Interviewer: What surface of the target does the binder cover?

Designer: A mostly helical patch on a plasmid stabilisation system protein from Neisseriaceae, where hydrophobic side chains lie beside acidic ones. The binder is a nanobody. All structures and binding effects here come from a model that predicts complexes and assesses their interfaces, and none is measured.

Interviewer: The target sequence is: MYKIQFDPFYELELEQILISIITDYTMDYAQKIVQQLDQTIVQLQTFPKMYAVYADVPLYRKFTVAQKYTVFYTVDDEEQVITIVHIFPSMRDLPSLLN

The starting nanobody, numbered sequentially rather than by an antibody scheme, is: QVQLVETGGGLVQPGGSLRLSCTASGFTSNIVTMRWVRQAPGKGLEWLSGILVNFGLTTYADSVKGRFTISRDNAKNTLYLQMNSLQPDDTAVYFCAAKVLIRDGSSRRGHLKDYWGQGTQVTVSS

In silico complex, binder last:
Amino acid sequence: MYKIQFDPFYELELEQILISIITDYTMDYAQKIVQQLDQTIVQLQTFPKMYAVYADVPLYRKFTVAQKYTVFYTVDDEEQVITIVHIFPSMRDLPSLLN
Amino acid sequence: QVQLVETGGGLVQPGGSLRLSCTASGFTSNIVTMRWVRQAPGKGLEWLSGILVNFGLTTYADSVKGRFTISRDNAKNTLYLQMNSLQPDDTAVYFCAAKVLIRDGSSRRGHLKDYWGQGTQVTVSS
């Protein structure tokens, strides 16, 4: 199984998203988002390439949670490590946020 | 009201370690985040590390990542900062802060109010 590591950018971005959800919606909804993130990340340990390469930045692969948040990750086959690099609200200008 | 009290500051030699504690009391169930911030002599406030309380999600400033570790004991409402490899430029007053969710009766949307402790002095010197 692949090891999971989290980039500091992802950690800060997730913090801001969860604070926004807690403030504007509910703690319960924030928990559901985290549960969906955890479920998907666990699957990546077995199927690291189950999601498509992101064409605009082909180093990254991406998946979406709740149709509202896009997560970018990388796969290192030599070290068998998945790095969760970014999470953003799904937006049209995602390439500019990754640069 | 939330009250925050820091303890564990003191004098330590370069390369040494110290653990700060921050105990929260009052209406602690609505605490959303807790964090450590420091102020060195003659400098502004510098955010160091934070935790999203109900999720255990931790974040760090680049300047302290790898040396400092934030953690929380939820049962004791106590936040910790483990500080290793301390150097003279880590000398500062260290503050604990919390953001608390406030919802008034006019809106479902909430807002966050900051509460701060009094700070604890950390001095790194030979």

What does K99D do?

Designer: The binder's Lys99, in CDR3, has no stable contact with the target. The mutation is predicted to be beneficial and is carried forward. Asp99 makes no lasting contact either, so the contacts don't explain the gain.

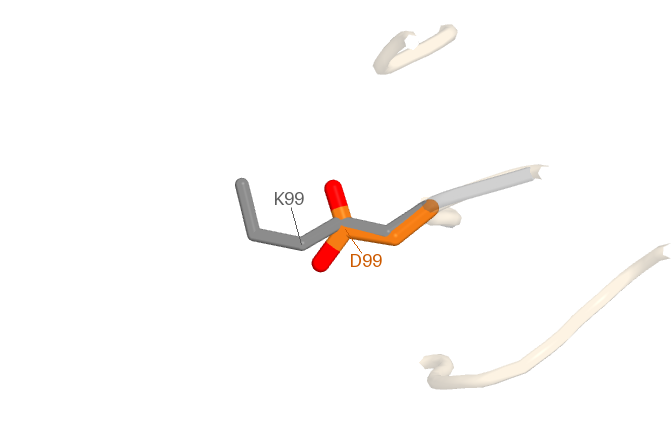
K99D, with no target residue near enough to draw; close-ups show the old side chain in gray, the new in orange and target residues in blue. These views use one predicted model apiece and draw its polar contacts as dashes; only those that persist from model to model count as bonds in the text.

Interviewer: Each variant builds on the best design so far and is compared with it. How does R109H fare?

Designer: Arg109 in CDR3 starts out with a salt bridge to target Asp24, but in the K99D design it only grazes that residue and Thr23. Predicted binding is weaker with histidine, so arginine stays. His109 rests against Asp24 and hydrogen-bonds to it, but a positive charge may suit this acidic spot better.

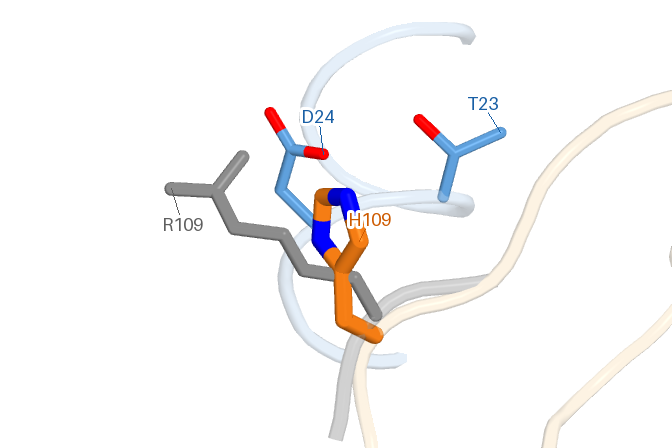
R109H beside target Thr23 and Asp24.

Interviewer: What about L57T?

Designer: Leu57 in CDR2 lies against target Glu11, Leu14 and Glu15. The variant is predicted to bind more weakly and is dropped. Thr57 holds none of those contacts, probably because it is too short to reach the helix.

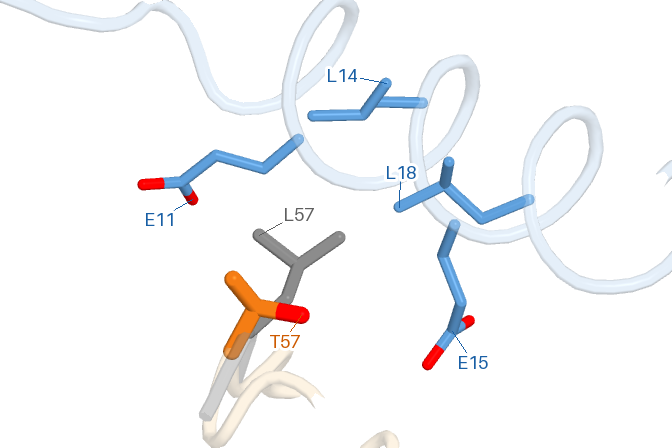
L57T with target Glu11, Leu14, Glu15 and Leu18.

Interviewer: And V32I together with V53I?

Designer: Val32 in CDR1 touches target Ile22, while Val53 in CDR2 has no regular partner on the target. The pair is expected to enhance affinity, and both are kept. Ile32 still meets Ile22, Ile53 remains without a partner, and the binder's framework Lys65 gains a salt bridge to target Glu11. A little more hydrophobic bulk may improve the fit, but neither mutation can be credited alone.

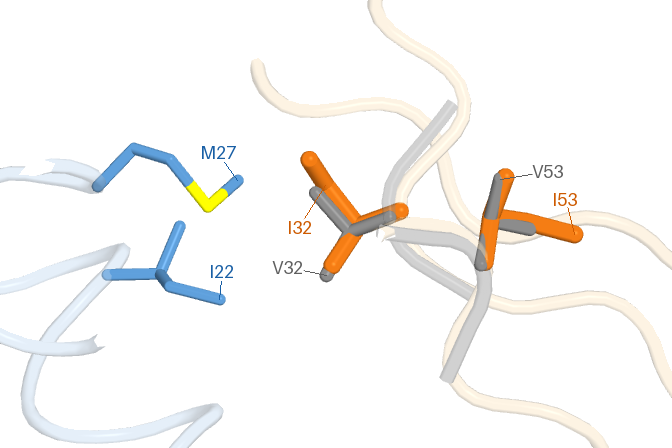
V32I and V53I with target Ile22 and Met27.

Interviewer: What happens with T58N and G110E?

Designer: Thr58 in CDR2 brushes target Glu11, and Gly110 in CDR3 forms a backbone-to-backbone hydrogen bond with target Thr23. Together the mutations are predicted to diminish binding greatly, and neither is kept. Asn58 still brushes Glu11, but Glu110 loses the hydrogen bond. Although binder Phe55 gains contact with target Ile22, binder Asn54, Leu101 and Arg103 lose their links to target Met27, Thr23 and Ile22, respectively. Glycine may let CDR3 approach closely, though its role isn't isolated.

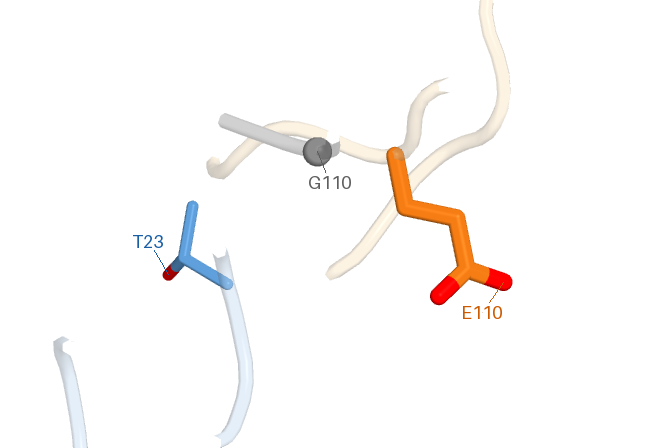
G110E beside target Thr23.

Interviewer: How about R103F with R109Q?

Designer: In CDR3, Arg103 hydrogen-bonds to the backbone of target Ile22 and Tyr25, while Arg109 skims target Thr23 and Asp24. Predicted binding is far weaker, so both arginines stay. The variant cannot be placed reliably on the target. Phenylalanine's side chain cannot donate those hydrogen bonds, a plausible cause, though R109Q may contribute.

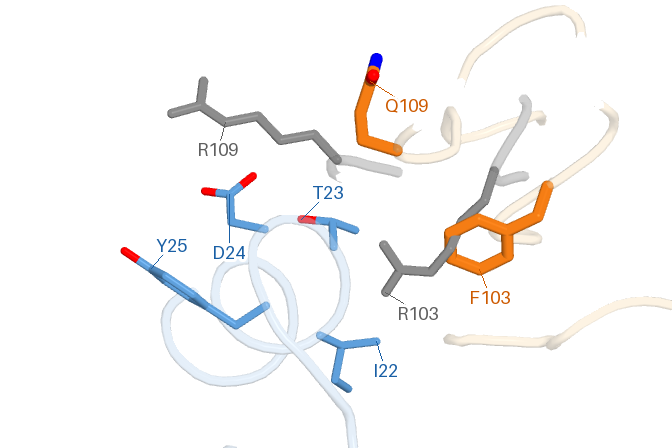
R103F and R109Q laid onto the earlier design's pose, with target Ile22, Thr23, Asp24 and Tyr25.

Interviewer: What do I32M and R108Q do?

Designer: Binder Ile32 sits against target Ile22, and Arg108 in CDR3 lightly touches target Thr23. This pair is expected to reduce affinity sharply and is set aside. Met32 still contacts Ile22, and Gln108 grazes target Thr23 and Tyr25, so the contacts offer little explanation for so large a loss.

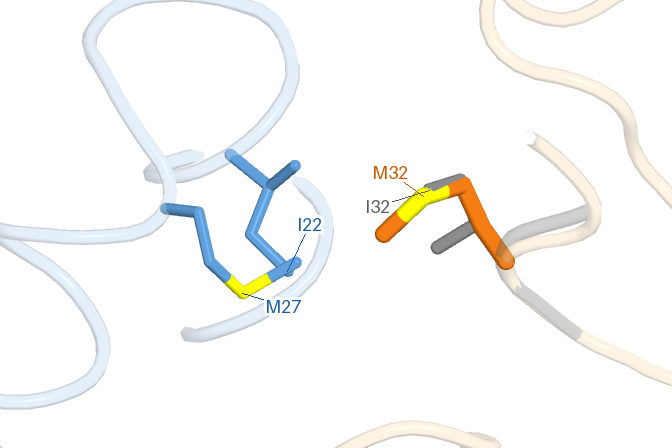
I32M with target Ile22 and Met27.

Interviewer: And L57I?

Designer: In the best design so far, Leu57 rests on target Leu14 and Glu15. The mutation is predicted to be deleterious, so leucine remains. Ile57 keeps only Leu14. Binder Leu52 picks up Glu15, while binder Lys65 loses its salt bridge to target Glu11. Like threonine, isoleucine branches next to the backbone, which suggests that shape matters here as well as hydrophobicity.

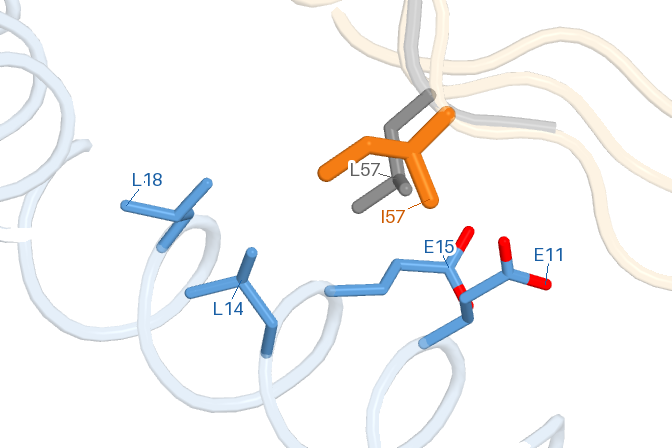
L57I with target Glu11, Leu14, Glu15 and Leu18.

Interviewer: What is the prediction for R103E?

Designer: Binder Arg103 donates hydrogen bonds to the target backbone at Ile22 and Tyr25. The variant is predicted to bind much more weakly and is discarded. Glu103 has no persistent contact. Backbone carbonyls near the end of a helix generally favor a positive hydrogen-bond donor, and glutamate probably fails because it is a negative acceptor.

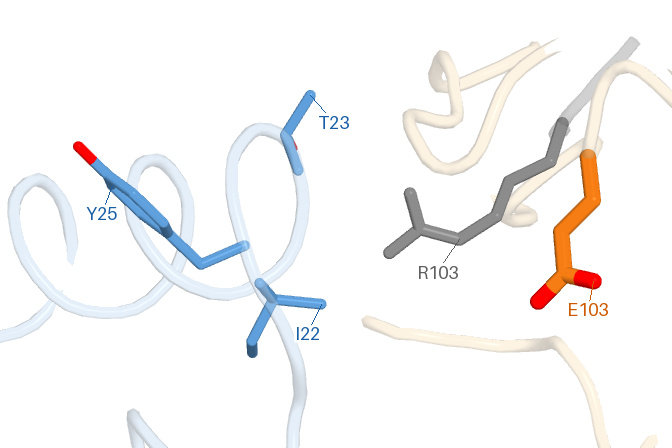
R103E with target Ile22, Thr23 and Tyr25.

Interviewer: How do T33V and T59H fare together?

Designer: Thr33 in CDR1 contacts target Ile19, and Thr59 in CDR2 lies against target Glu11, Leu12 and Glu15. The combination is predicted to be strongly deleterious and isn't kept. Both new residues retain those partners, His59 adds a hydrogen bond to Glu15, and binder Leu52 also reaches Glu15. Binder Lys65 loses its salt bridge to Glu11, but the contacts don't clearly account for the size of the drop.

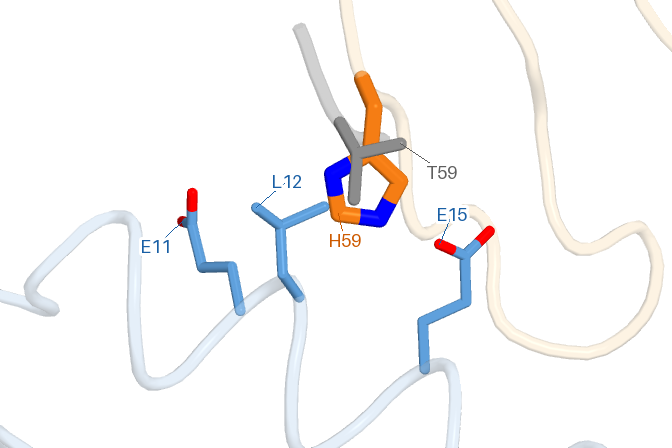
T59H with target Glu11, Leu12 and Glu15.

Interviewer: What about F55P?

Designer: Phe55 in CDR2 nestles among target Leu18, Met27, Ala30, Gln31 and Val34. Proline is predicted to diminish binding severely, so phenylalanine stays. No dependable bound arrangement emerges. Proline probably leaves this largely hydrophobic pocket underfilled, and it may also distort the loop.

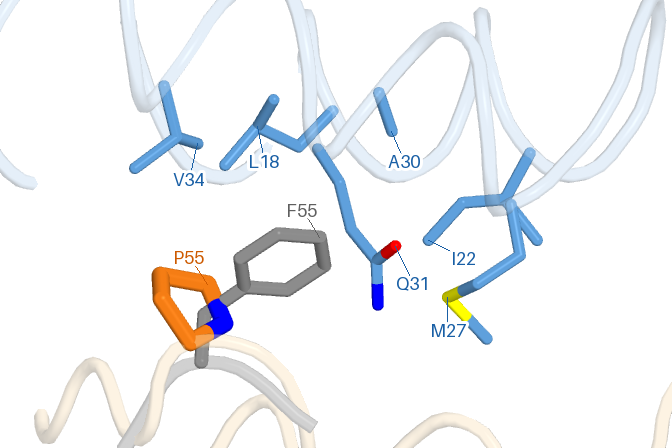
F55P with target Leu18, Ile22, Met27, Ala30, Gln31 and Val34.

Interviewer: And L57D?

Designer: Binder Leu57 covers target Leu14 and Glu15. With aspartate, predicted binding is far weaker, and the variant is dropped. Its position on the target is uncertain. A short, negative side chain is likely a poor neighbor for both a leucine and a glutamate.

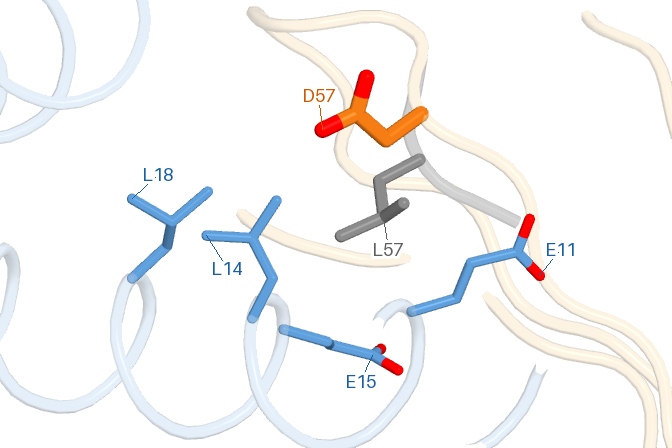
L57D with target Glu11, Leu14, Glu15 and Leu18.

Interviewer: What comes of F55Y with R109W?

Designer: Binder Phe55 fills the pocket around target Leu18 and Met27, and binder Arg109 just reaches target Thr23 and Asp24. The pair is expected to reduce affinity greatly and isn't carried forward. There is no trustworthy pose to inspect. The pocket may not accommodate tyrosine's hydroxyl, or tryptophan may be a poor substitute for a positive charge near Asp24; the effects can't be separated.

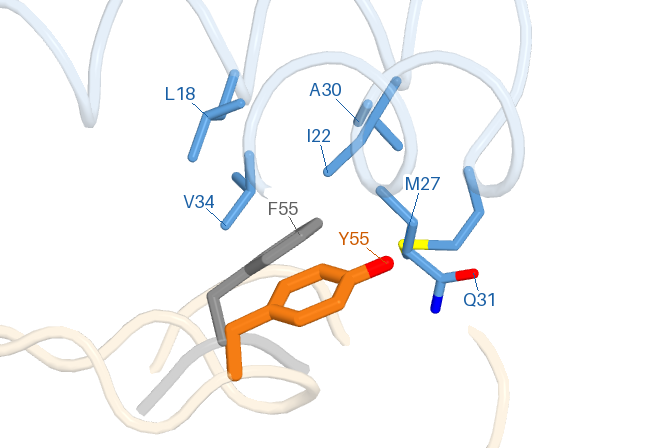
F55Y laid onto the earlier design's pose, with target Leu18, Ile22, Met27, Ala30, Gln31 and Val34.

Interviewer: And F55W with T59M?

Designer: Binder Phe55 occupies that same pocket, and binder Thr59 touches target Glu11, Leu12 and Glu15. This variant is predicted to bind far more weakly and is set aside. Trp55 keeps the pocket contacts, adds target Ile22 and hydrogen-bonds to target Gln31. However, Met59 loses Glu11, binder Lys65 loses its salt bridge, and binder Thr33 leaves target Ile19. Either larger side chain might nudge the rest of the interface out of place.

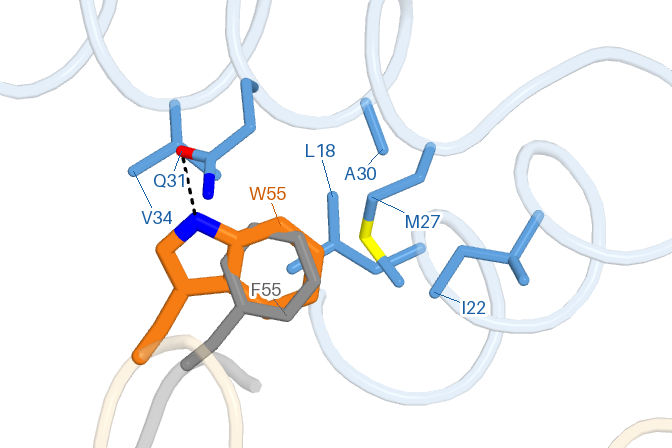
F55W with target Leu18, Ile22, Met27, Ala30, Gln31 and Val34.

Interviewer: What does T33R do?

Designer: Thr33 in CDR1 rests against target Ile19. Arginine is predicted to boost binding, and it joins the best design so far. Arg33 forms a salt bridge with target Glu15, while binder Leu52 and Leu112 now cover Ile19. The long, positive side chain seems to add a charge pair without leaving that hydrophobic residue bare.

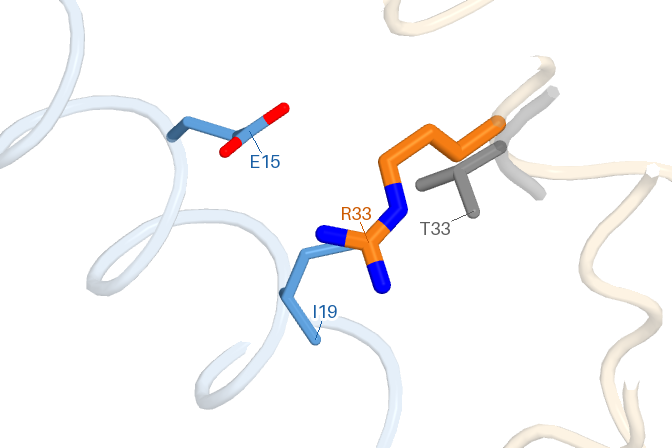
T33R with target Glu15 and Ile19.

Interviewer: How about F55S?

Designer: The ring of binder Phe55 contacts target Leu18, Met27, Ala30, Gln31 and Val34. The mutation is predicted to be highly deleterious and is dropped. The complex has no reliable arrangement, presumably because serine is too small and polar for the pocket.

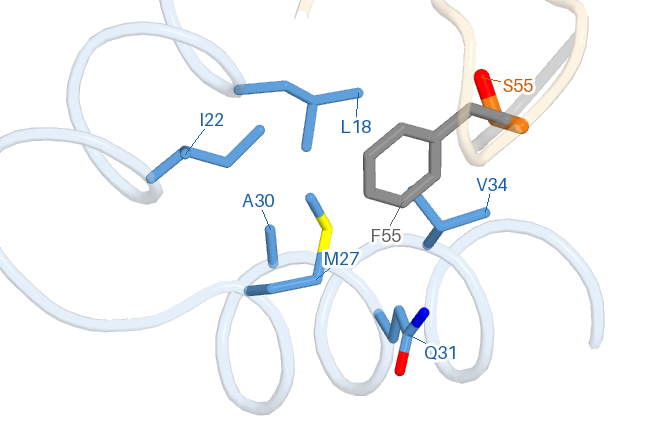
F55S laid onto the earlier design's pose, with target Leu18, Ile22, Met27, Ala30, Gln31 and Val34.

Interviewer: And F55H?

Designer: Binder Phe55 starts with those same pocket partners. Predicted binding is much weaker with histidine, so phenylalanine is retained. Again the binder's placement is uncertain. An aromatic ring alone appears insufficient when it is smaller and more polar.

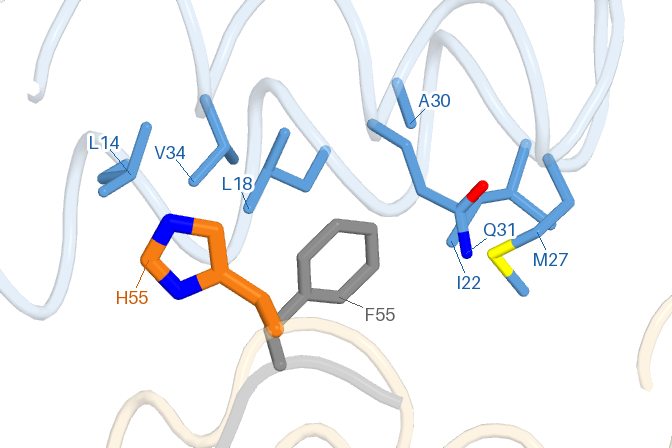
F55H laid onto the earlier design's pose, with target Leu14, Leu18, Ile22, Met27, Ala30, Gln31 and Val34.

Interviewer: What happens with R33S?

Designer: Binder Arg33 pairs with target Glu15. Serine is expected to reduce affinity, so arginine stays. Ser33 has no stable target contact, and binder Leu52 and Leu112 come away from target Ile19. This suggests that the salt bridge also supports the neighboring packing.

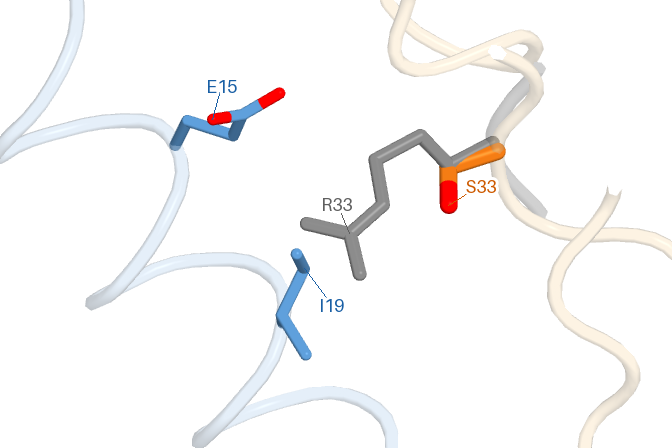
R33S with target Glu15 and Ile19.

Interviewer: Which design is best overall?

Designer: The one carrying V32I, T33R, V53I and K99D. It is predicted to bind far more tightly than the starting nanobody, and its interface is modelled with confidence.

Its sequence is: QVQLVETGGGLVQPGGSLRLSCTASGFTSNIIRMRWVRQAPGKGLEWLSGILINFGLTTYADSVKGRFTISRDNAKNTLYLQMNSLQPDDTAVYFCAADVLIRDGSSRRGHLKDYWGQGTQVTVSS

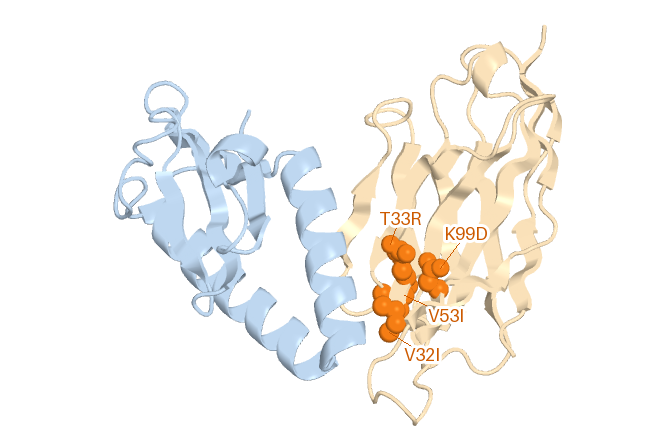
The whole final complex, with the target in pale blue, the binder in pale orange and side chains that differ from the start as orange spheres.

Interviewer: So what does this target want from a binder?

Designer: In CDR2, the predictions favor Phe55 in the pocket formed by target Leu18, Met27, Ala30, Gln31 and Val34, and Leu57 against target Leu14 and Glu15. They favor positive side chains opposite the target's acids, chiefly Arg33 at Glu15; the final model also pairs binder Lys65 with Glu11 and binder Arg109 with Asp24. In CDR3, they favor Arg103 as a hydrogen-bond donor to the target backbone at Ile22, Thr23 and Tyr25.

The case for binder Ile32 on target Ile22, a compact Thr59 by target Leu12, and Gly110 against the backbone of target Thr23 is less certain, since those positions change only in paired mutations. Binder Asp99 is favored for no evident reason.

The predictions argue against smaller or more polar residues at binder position 55, shorter or differently branched ones at 57, acids at 57 or 103, and giving up arginine at 33, 103 or 109. Extra contacts at one residue are no guarantee of stronger predicted binding, so each mutation is best judged across the whole interface.